# Substitutions in a minibinder designed against a RelE/StbE family toxin

The starting design is a helical minibinder of 92 residues, modelled with its first two helices against a largely helical face of the target, a bacterial type II toxin-antitoxin mRNA interferase toxin of the RelE/StbE family.

Target sequence: MDVIWEPEAEADLDSILEYIAKDNIEAAIYVTNEIYQQVSMMLAPVSRRGKKGRVAGTMELVILRTPYIAVYAKKGPLLRIIKVLHGSEVLRFGALKVR

Starting design: MFENIENMDEKERKIYEKKVKRYLKAIEVWLDTGGEKLELAEKLLEELEELYEYIKEYAGDLEEFREILERIEELIRRLREAIEELRRRRRR

Predicted structure:
Amino acid sequence: MDVIWEPEAEADLDSILEYIAKDNIEAAIYVTNEIYQQVSMMLAPVSRRGKKGRVAGTMELVILRTPYIAVYAKKGPLLRIIKVLHGSEVLRFGALKVR
Amino acid sequence: MFENIENMDEKERKIYEKKVKRYLKAIEVWLDTGGEKLELAEKLLEELEELYEYIKEYAGDLEEFREILERIEELIRRLREAIEELRRRRRR
Repeated sequence: MDVIWEPEAEADLDSILEYIAKDNIEAAIYVTNEIYQQVSMMLAPVSRRGKKGRVAGTMELVILRTPYIAVYAKKGPLLRIIKVLHGSEVLRFGALKVR
Repeated sequence: MFENIENMDEKERKIYEKKVKRYLKAIEVWLDTGGEKLELAEKLLEELEELYEYIKEYAGDLEEFREILERIEELIRRLREAIEELRRRRRR
């Protein structure tokens, strides 16, 4: 099983890192490492999984110890990471997609 | 991320390369927007010096890491300059 980061999700990580690093580089590194590690841990046979996402066809993994959520889709053996959002942005993301 | 780089397959090396680039970007942003904590700058310098030697030893002849080594050298220089300026301010 494999994780594929879509370009937009990679851009989200970069934006998060840049935003935090301006004030707290240690936090920026910590948060981005947690996001990467917890997403990667979903590949394990016994692992924490996301919940059904607000956008149809997606799942949402809360990144523990951070305010962030990874939006992903599972397609056979592939996990596609679509977006990484601050929790406050999830409602807006879901509302912009037709309910 | 100090596992044996030369034993990594291509996929593992690409993941490691991205991880390193994000780390360097965080330091660049911090320096560009202030970088005024002496103790943190000293810690980052030590970490970069260790990372440089690690990558040079285990991946120094790999083309995809040549640019990374150059970026680390530049950041080390910037950190040393920042540290010297911050130390002067404390002595004045």

The binder's Ala26, Ile27, Trp30, Leu40 and Leu44 surround target Ile25. Flanking salt bridges join binder Lys11, Lys18, Arg22 and Lys43 to the target's acidic Asp2, Glu10, Asp14 and Glu26. All structures and binding outcomes come from prediction rather than measurement.

## Step 1: K18H, T33P, K43R

With K18H, T33P and K43R, predicted binding is weaker than at the start. The variant cannot be placed reliably. Histidine may forfeit Lys18's salt bridge to target Glu10, and proline may distort helix 1.

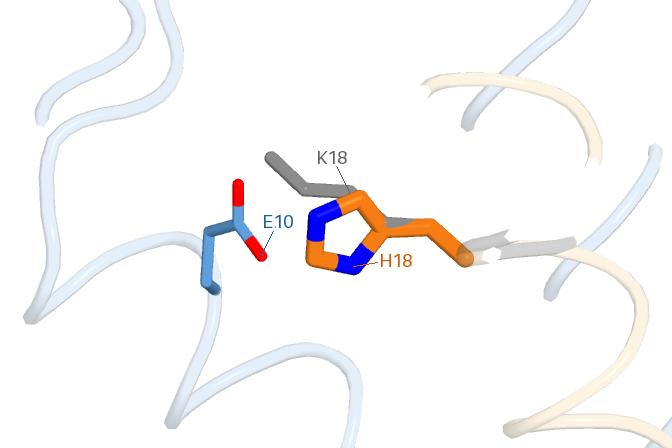
K18H beside target Glu10, overlaid on the earlier pose, with the old side chain gray, the new one orange and the target blue. These views use one predicted model apiece and draw its polar contacts as dashes; the text goes by what most predictions agree on, which may be fewer bonds.

## Step 2: A26L

A26L leaves predicted binding about the same. Leucine keeps alanine's contacts with target Leu17 and Ile25 and reaches Ala21, Ala28 and Ile29. Binder Lys25 loses touch with target Leu17, perhaps offsetting the added packing.

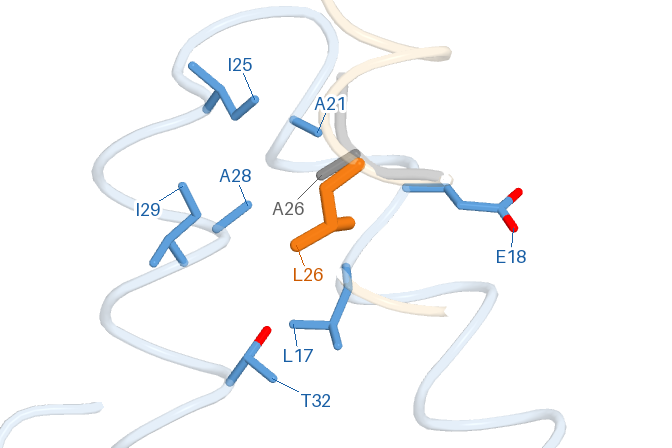
A26L among target Leu17, Ala21, Ile25, Ala28 and Ile29.

## Step 3: Y23D, T33N, K43R

Together, Y23D, T33N and K43R come out level in the prediction. Asp23 still meets target Ile29, Asn33 rests more fully on target Lys22, and Arg43 preserves the bridge to target Glu26. An aromatic ring appears dispensable at binder position 23.

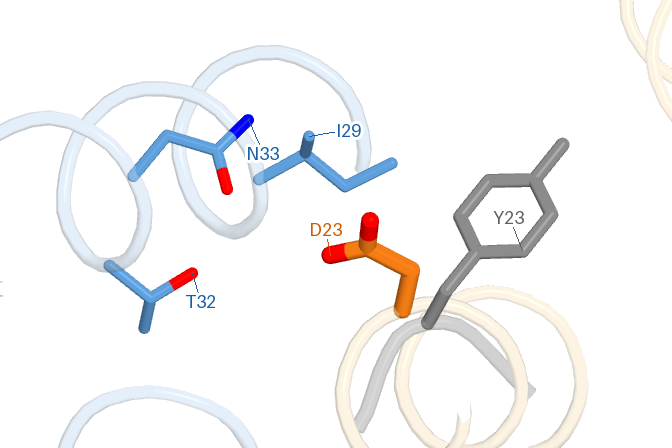
Y23D near target Ile29, Thr32 and Asn33.

## Step 4: I15L, K19E, K43F

The combination of I15L, K19E and K43F is expected to hurt greatly, and yields no dependable pose. Originally, Ile15 lies against target Tyr36 and Lys19 grazes target Asn33. Phenylalanine cannot reproduce Lys43's salt bridge to target Glu26, which is one possible cause.

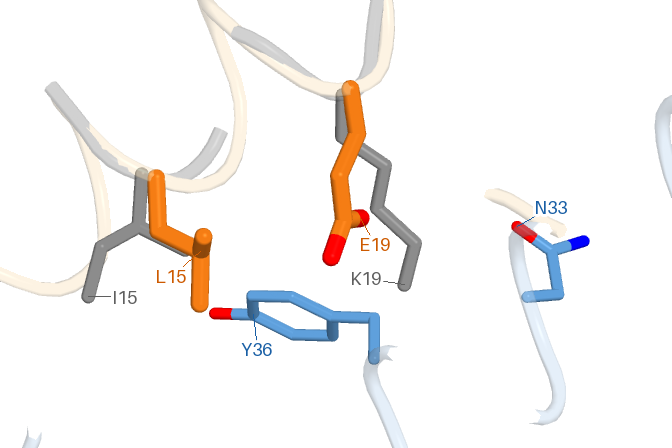
I15L and K19E, overlaid on the earlier pose, near target Asn33 and Tyr36.

## Step 5: G35N, L40M

The variant with G35N and L40M is predicted to bind more tightly and replaces the start as the best design so far. Met40, in helix 2, touches target Ile25 and Glu26 as leucine does, while loop position 35 has no stable target contact before or after. The contacts do not explain the gain.

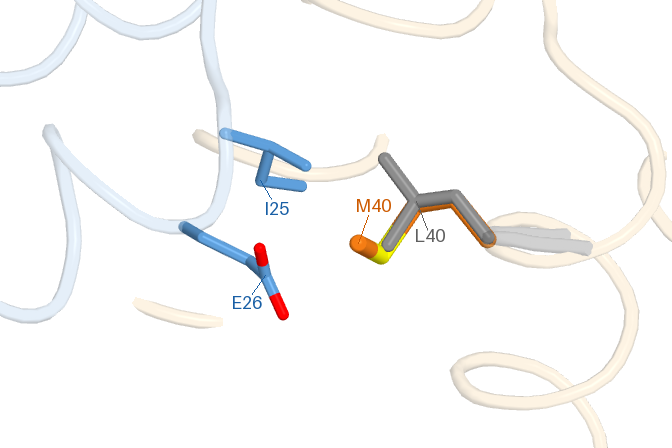
L40M beside target Ile25 and Glu26.

## Step 6: W30Q, T33S, L44F

W30Q, T33S and L44F fall far behind the step 5 design in the prediction, with no reliable placement. Beforehand, Trp30 and Leu44 cover target Ile25, and Thr33 meets target Lys22. Polar glutamine and bulkier phenylalanine may spoil the hydrophobic fit around that isoleucine.

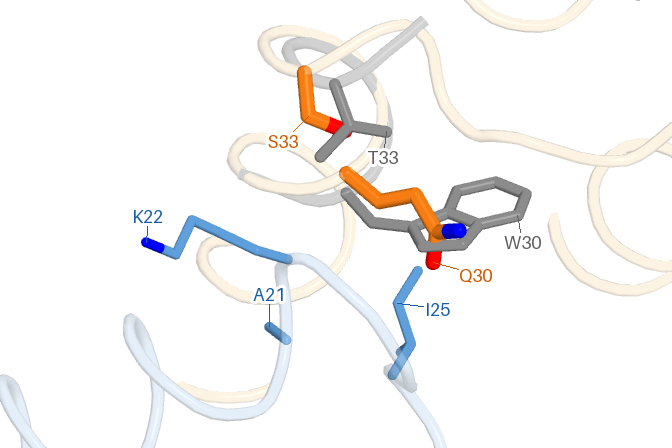
W30Q and T33S with target Ala21, Lys22 and Ile25.

## Step 7: Y23A, K25S, V29A

Predicted binding is much weaker with Y23A, K25S and V29A, and the pose is uncertain. Tyr23 normally contacts target Ile29, while Lys25 and Val29 together cover target Leu17, Glu18 and Ala21. Shortening all three plausibly removes too much packing surface from helix 1.

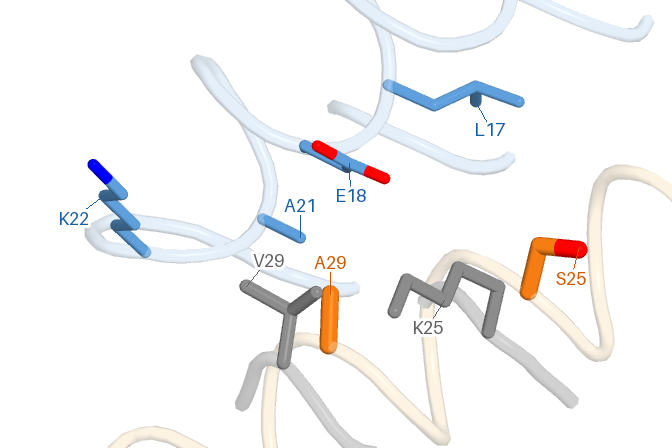
V29A and K25S facing target Leu17, Glu18, Ala21 and Lys22.

## Step 8: K19R

The predicted effect of K19R is neutral. Arginine reaches target Tyr36, whereas lysine has no consistent partner in this model. The added contact brings no evident benefit, and Lys19 stays.

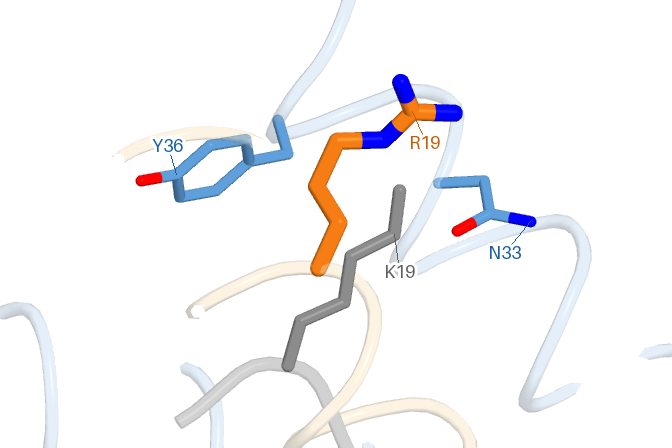
K19R near target Asn33 and Tyr36.

## Step 9: K11R, A26F, M40V

K11R, A26F and M40V have a strongly negative predicted effect, leaving the pose unresolved. Arginine retains the charge with which Lys11 pairs with target Asp2. Phenylalanine may crowd target Leu17 and Ile25 where leucine fits, or valine may fall short of Met40's partners, target Ile25 and Glu26.

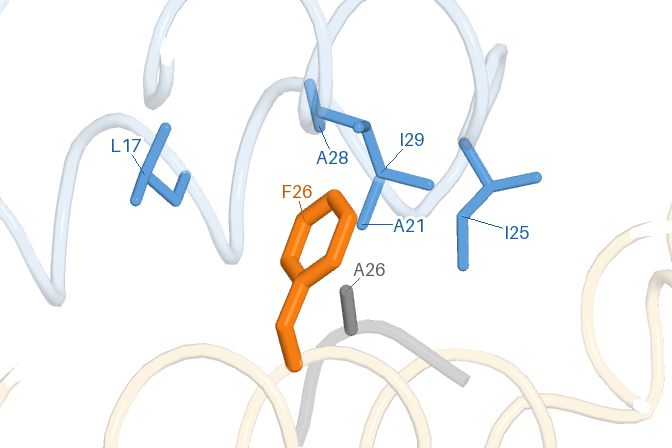
A26F among target Leu17, Ala21, Ile25, Ala28 and Ile29.

## Step 10: Y23R, M40D

Y23R with M40D makes little difference to predicted binding, and neither is kept. Arg23 maintains contact with target Ile29. Asp40 still touches target Ile25 but brings a negative charge near target Glu26. Any repulsion may be small or offset elsewhere.

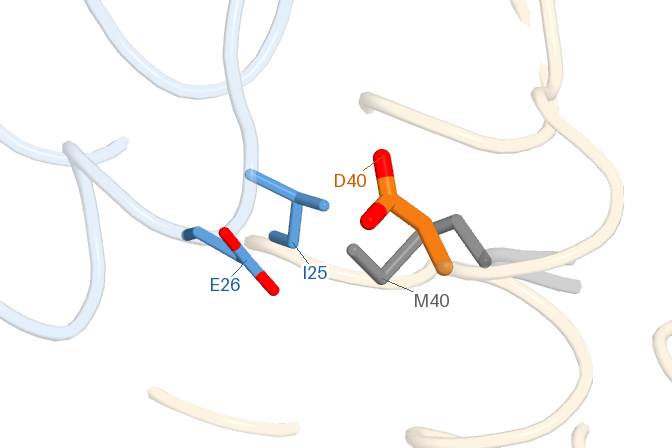
M40D beside target Ile25 and Glu26.

## Step 11: R22L

R22L comes out ahead in the prediction and is carried forward with G35N and L40M. Arginine touches target Leu13 and bridges to Asp14; leucine gives up the bridge and nestles among target Leu13, Leu17, Thr32 and Tyr36. Broader hydrophobic packing seems to outweigh the lost charge pair here.

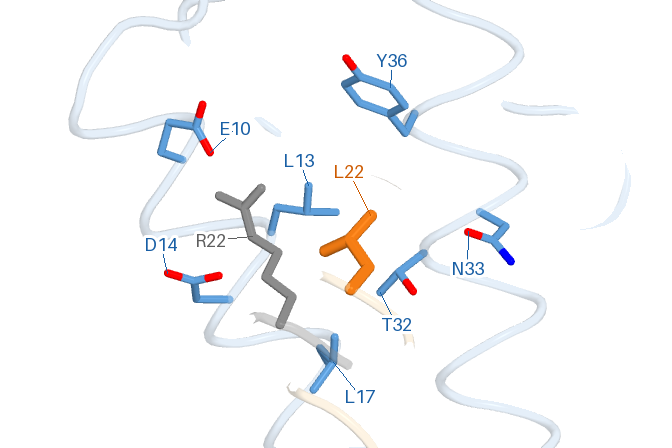
R22L with target Glu10, Leu13, Asp14, Leu17, Thr32 and Tyr36.

## Step 12: T33K, L44A

With T33K and L44A, the binder is predicted to bind far more weakly than the step 11 design. Lys33 still meets target Lys22, but Ala44 no longer reaches target Ile25, and binder Met40 loses target Glu26. Lost helix 2 packing is a likely cause, though the neighbouring lysines may also repel.

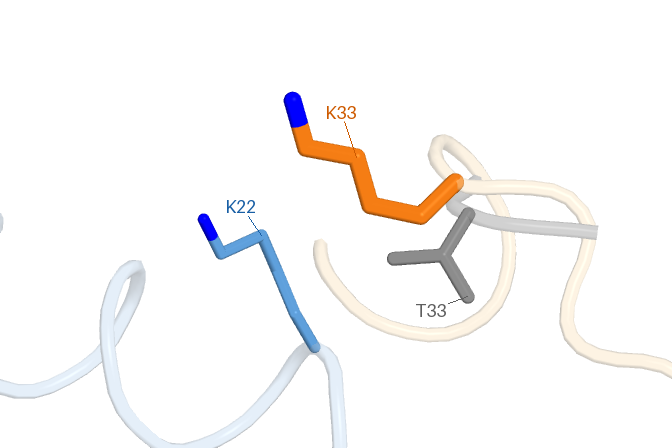
T33K beside target Lys22.

## Step 13: K25V

K25V alone is expected to hurt substantially. Valine keeps contact with target Leu17 but loses both the packing and the salt bridge with target Glu18. This suggests a need for a long, positive side chain that can serve both neighbours.

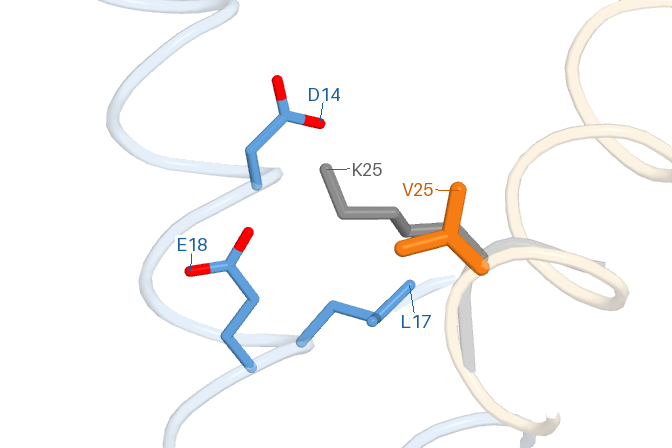
K25V facing target Asp14, Leu17 and Glu18.

## Step 14: K19S

K19S weakens predicted binding. In the best design so far, Lys19 leans on target Tyr36; serine instead forms a hydrogen bond with target Gln37. That bond apparently does not repay the lost packing.

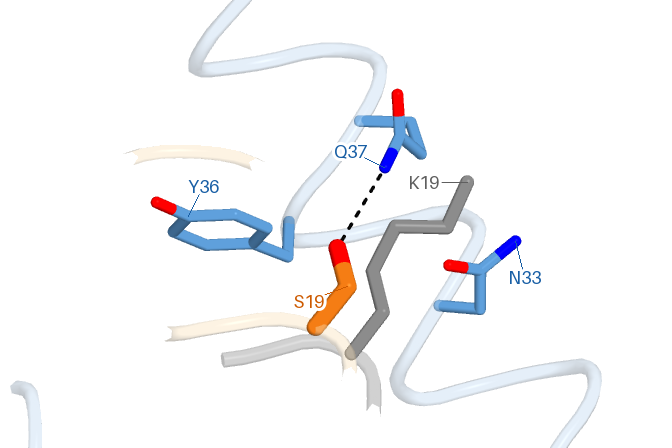
K19S near target Asn33, Tyr36 and Gln37.

## Step 15: L22V, A26S, K43R

L22V, A26S and K43R come out far behind in the prediction, without a trustworthy pose. Valine may underfill Leu22's site by target Leu13 and Tyr36, while serine puts a hydroxyl against nonpolar target Leu17, Ile25 and Ile29. K43R, tolerated in step 3, is a less likely cause.

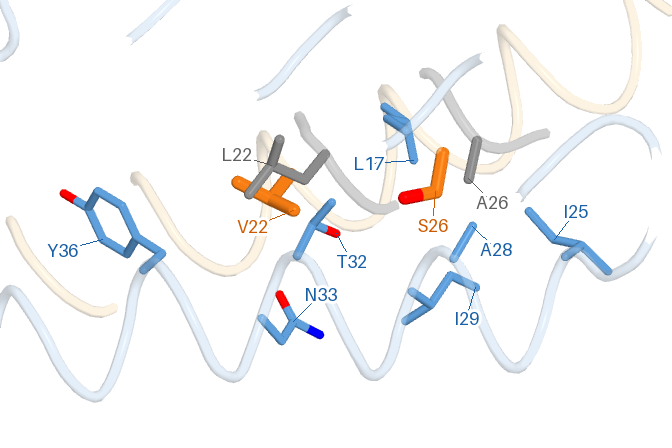
A26S and L22V with target Leu17, Ile25, Ile29, Thr32 and Tyr36.

## Step 16: V29L, L44M

The predicted effect of V29L and L44M is sharply negative. Leu29 keeps target Glu18 but exchanges Ala21 for Leu17. Met44 still touches target Ile25, yet binder Met40 again loses target Glu26. Both substitutions remain hydrophobic, so shape probably matters.

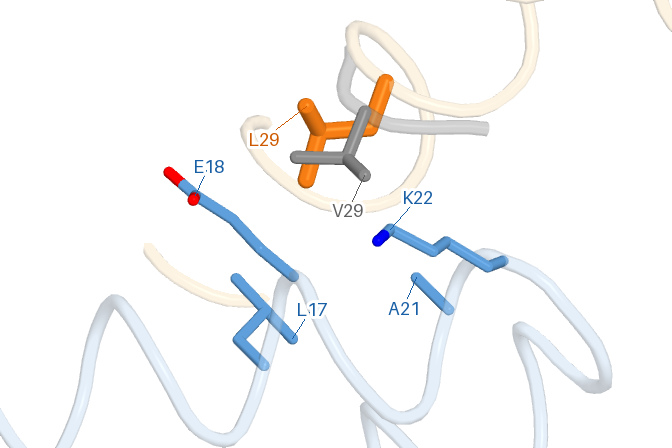
V29L near target Leu17, Glu18, Ala21 and Lys22.

## Step 17: L22R, K25R, A82L

Predicted binding is stronger with L22R, K25R and A82L, and all are kept. Arg22 trades leucine's wider packing for bridges to target Glu10 and Asp14. Arg25 preserves lysine's contacts with target Leu17 and Glu18, while Leu82, in helix 3, has no lasting target contact. Since leucine outperforms arginine in step 11, the gain may involve the accompanying substitutions, but none is isolated.

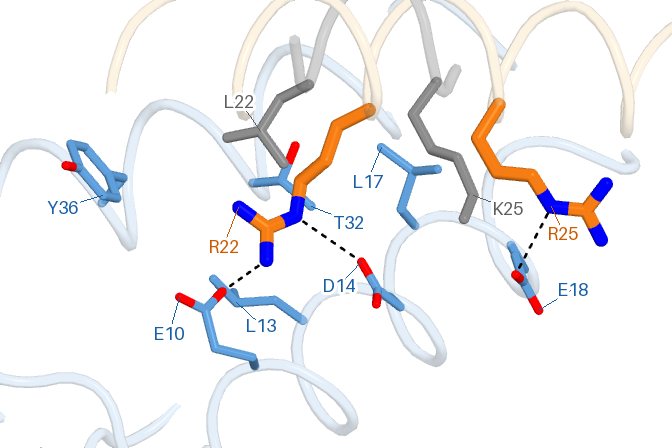
L22R and K25R with target Glu10, Leu13, Asp14, Leu17 and Glu18.

## The resulting design and the target's preferences

The best design overall, from step 17, carries K25R, G35N, L40M and A82L and is predicted to bind far more tightly than the start.

Final sequence: MFENIENMDEKERKIYEKKVKRYLRAIEVWLDTGNEKLEMAEKLLEELEELYEYIKEYAGDLEEFREILERIEELIRRLRELIEELRRRRRR

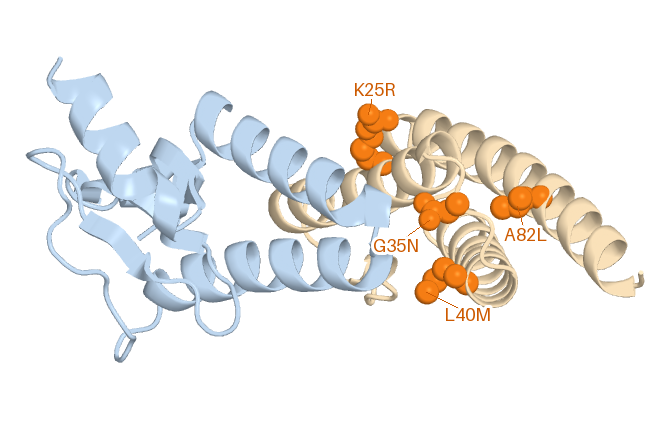
The final complex, with the target pale blue, the binder pale orange and the substituted side chains as orange spheres.

The predictions favor a hydrophobic cluster around target Ile25, formed by binder Ala26, Ile27, Trp30, Met40 and Leu44, with Val29 alongside. In the final model, binder Asn35 adds a hydrogen bond to the backbone of target Lys22.

Around this cluster, they favor long, positive side chains. The evidence is clearest at binder position 25, facing target Glu18; binder Lys11, Lys18 and Lys43 pair with target Asp2, Glu10 and Glu26, respectively. Binder position 22 accepts leucine for packing or arginine for salt bridges, position 19 suits lysine or arginine, and position 23 tolerates either charge.

The predictions disfavor valine at binder position 25 and serine at 19. Combined substitutions also argue, less directly, against replacing Val29, Trp30 or Leu44, putting phenylalanine or serine at 26, or removing the positive charge at 18 or 43.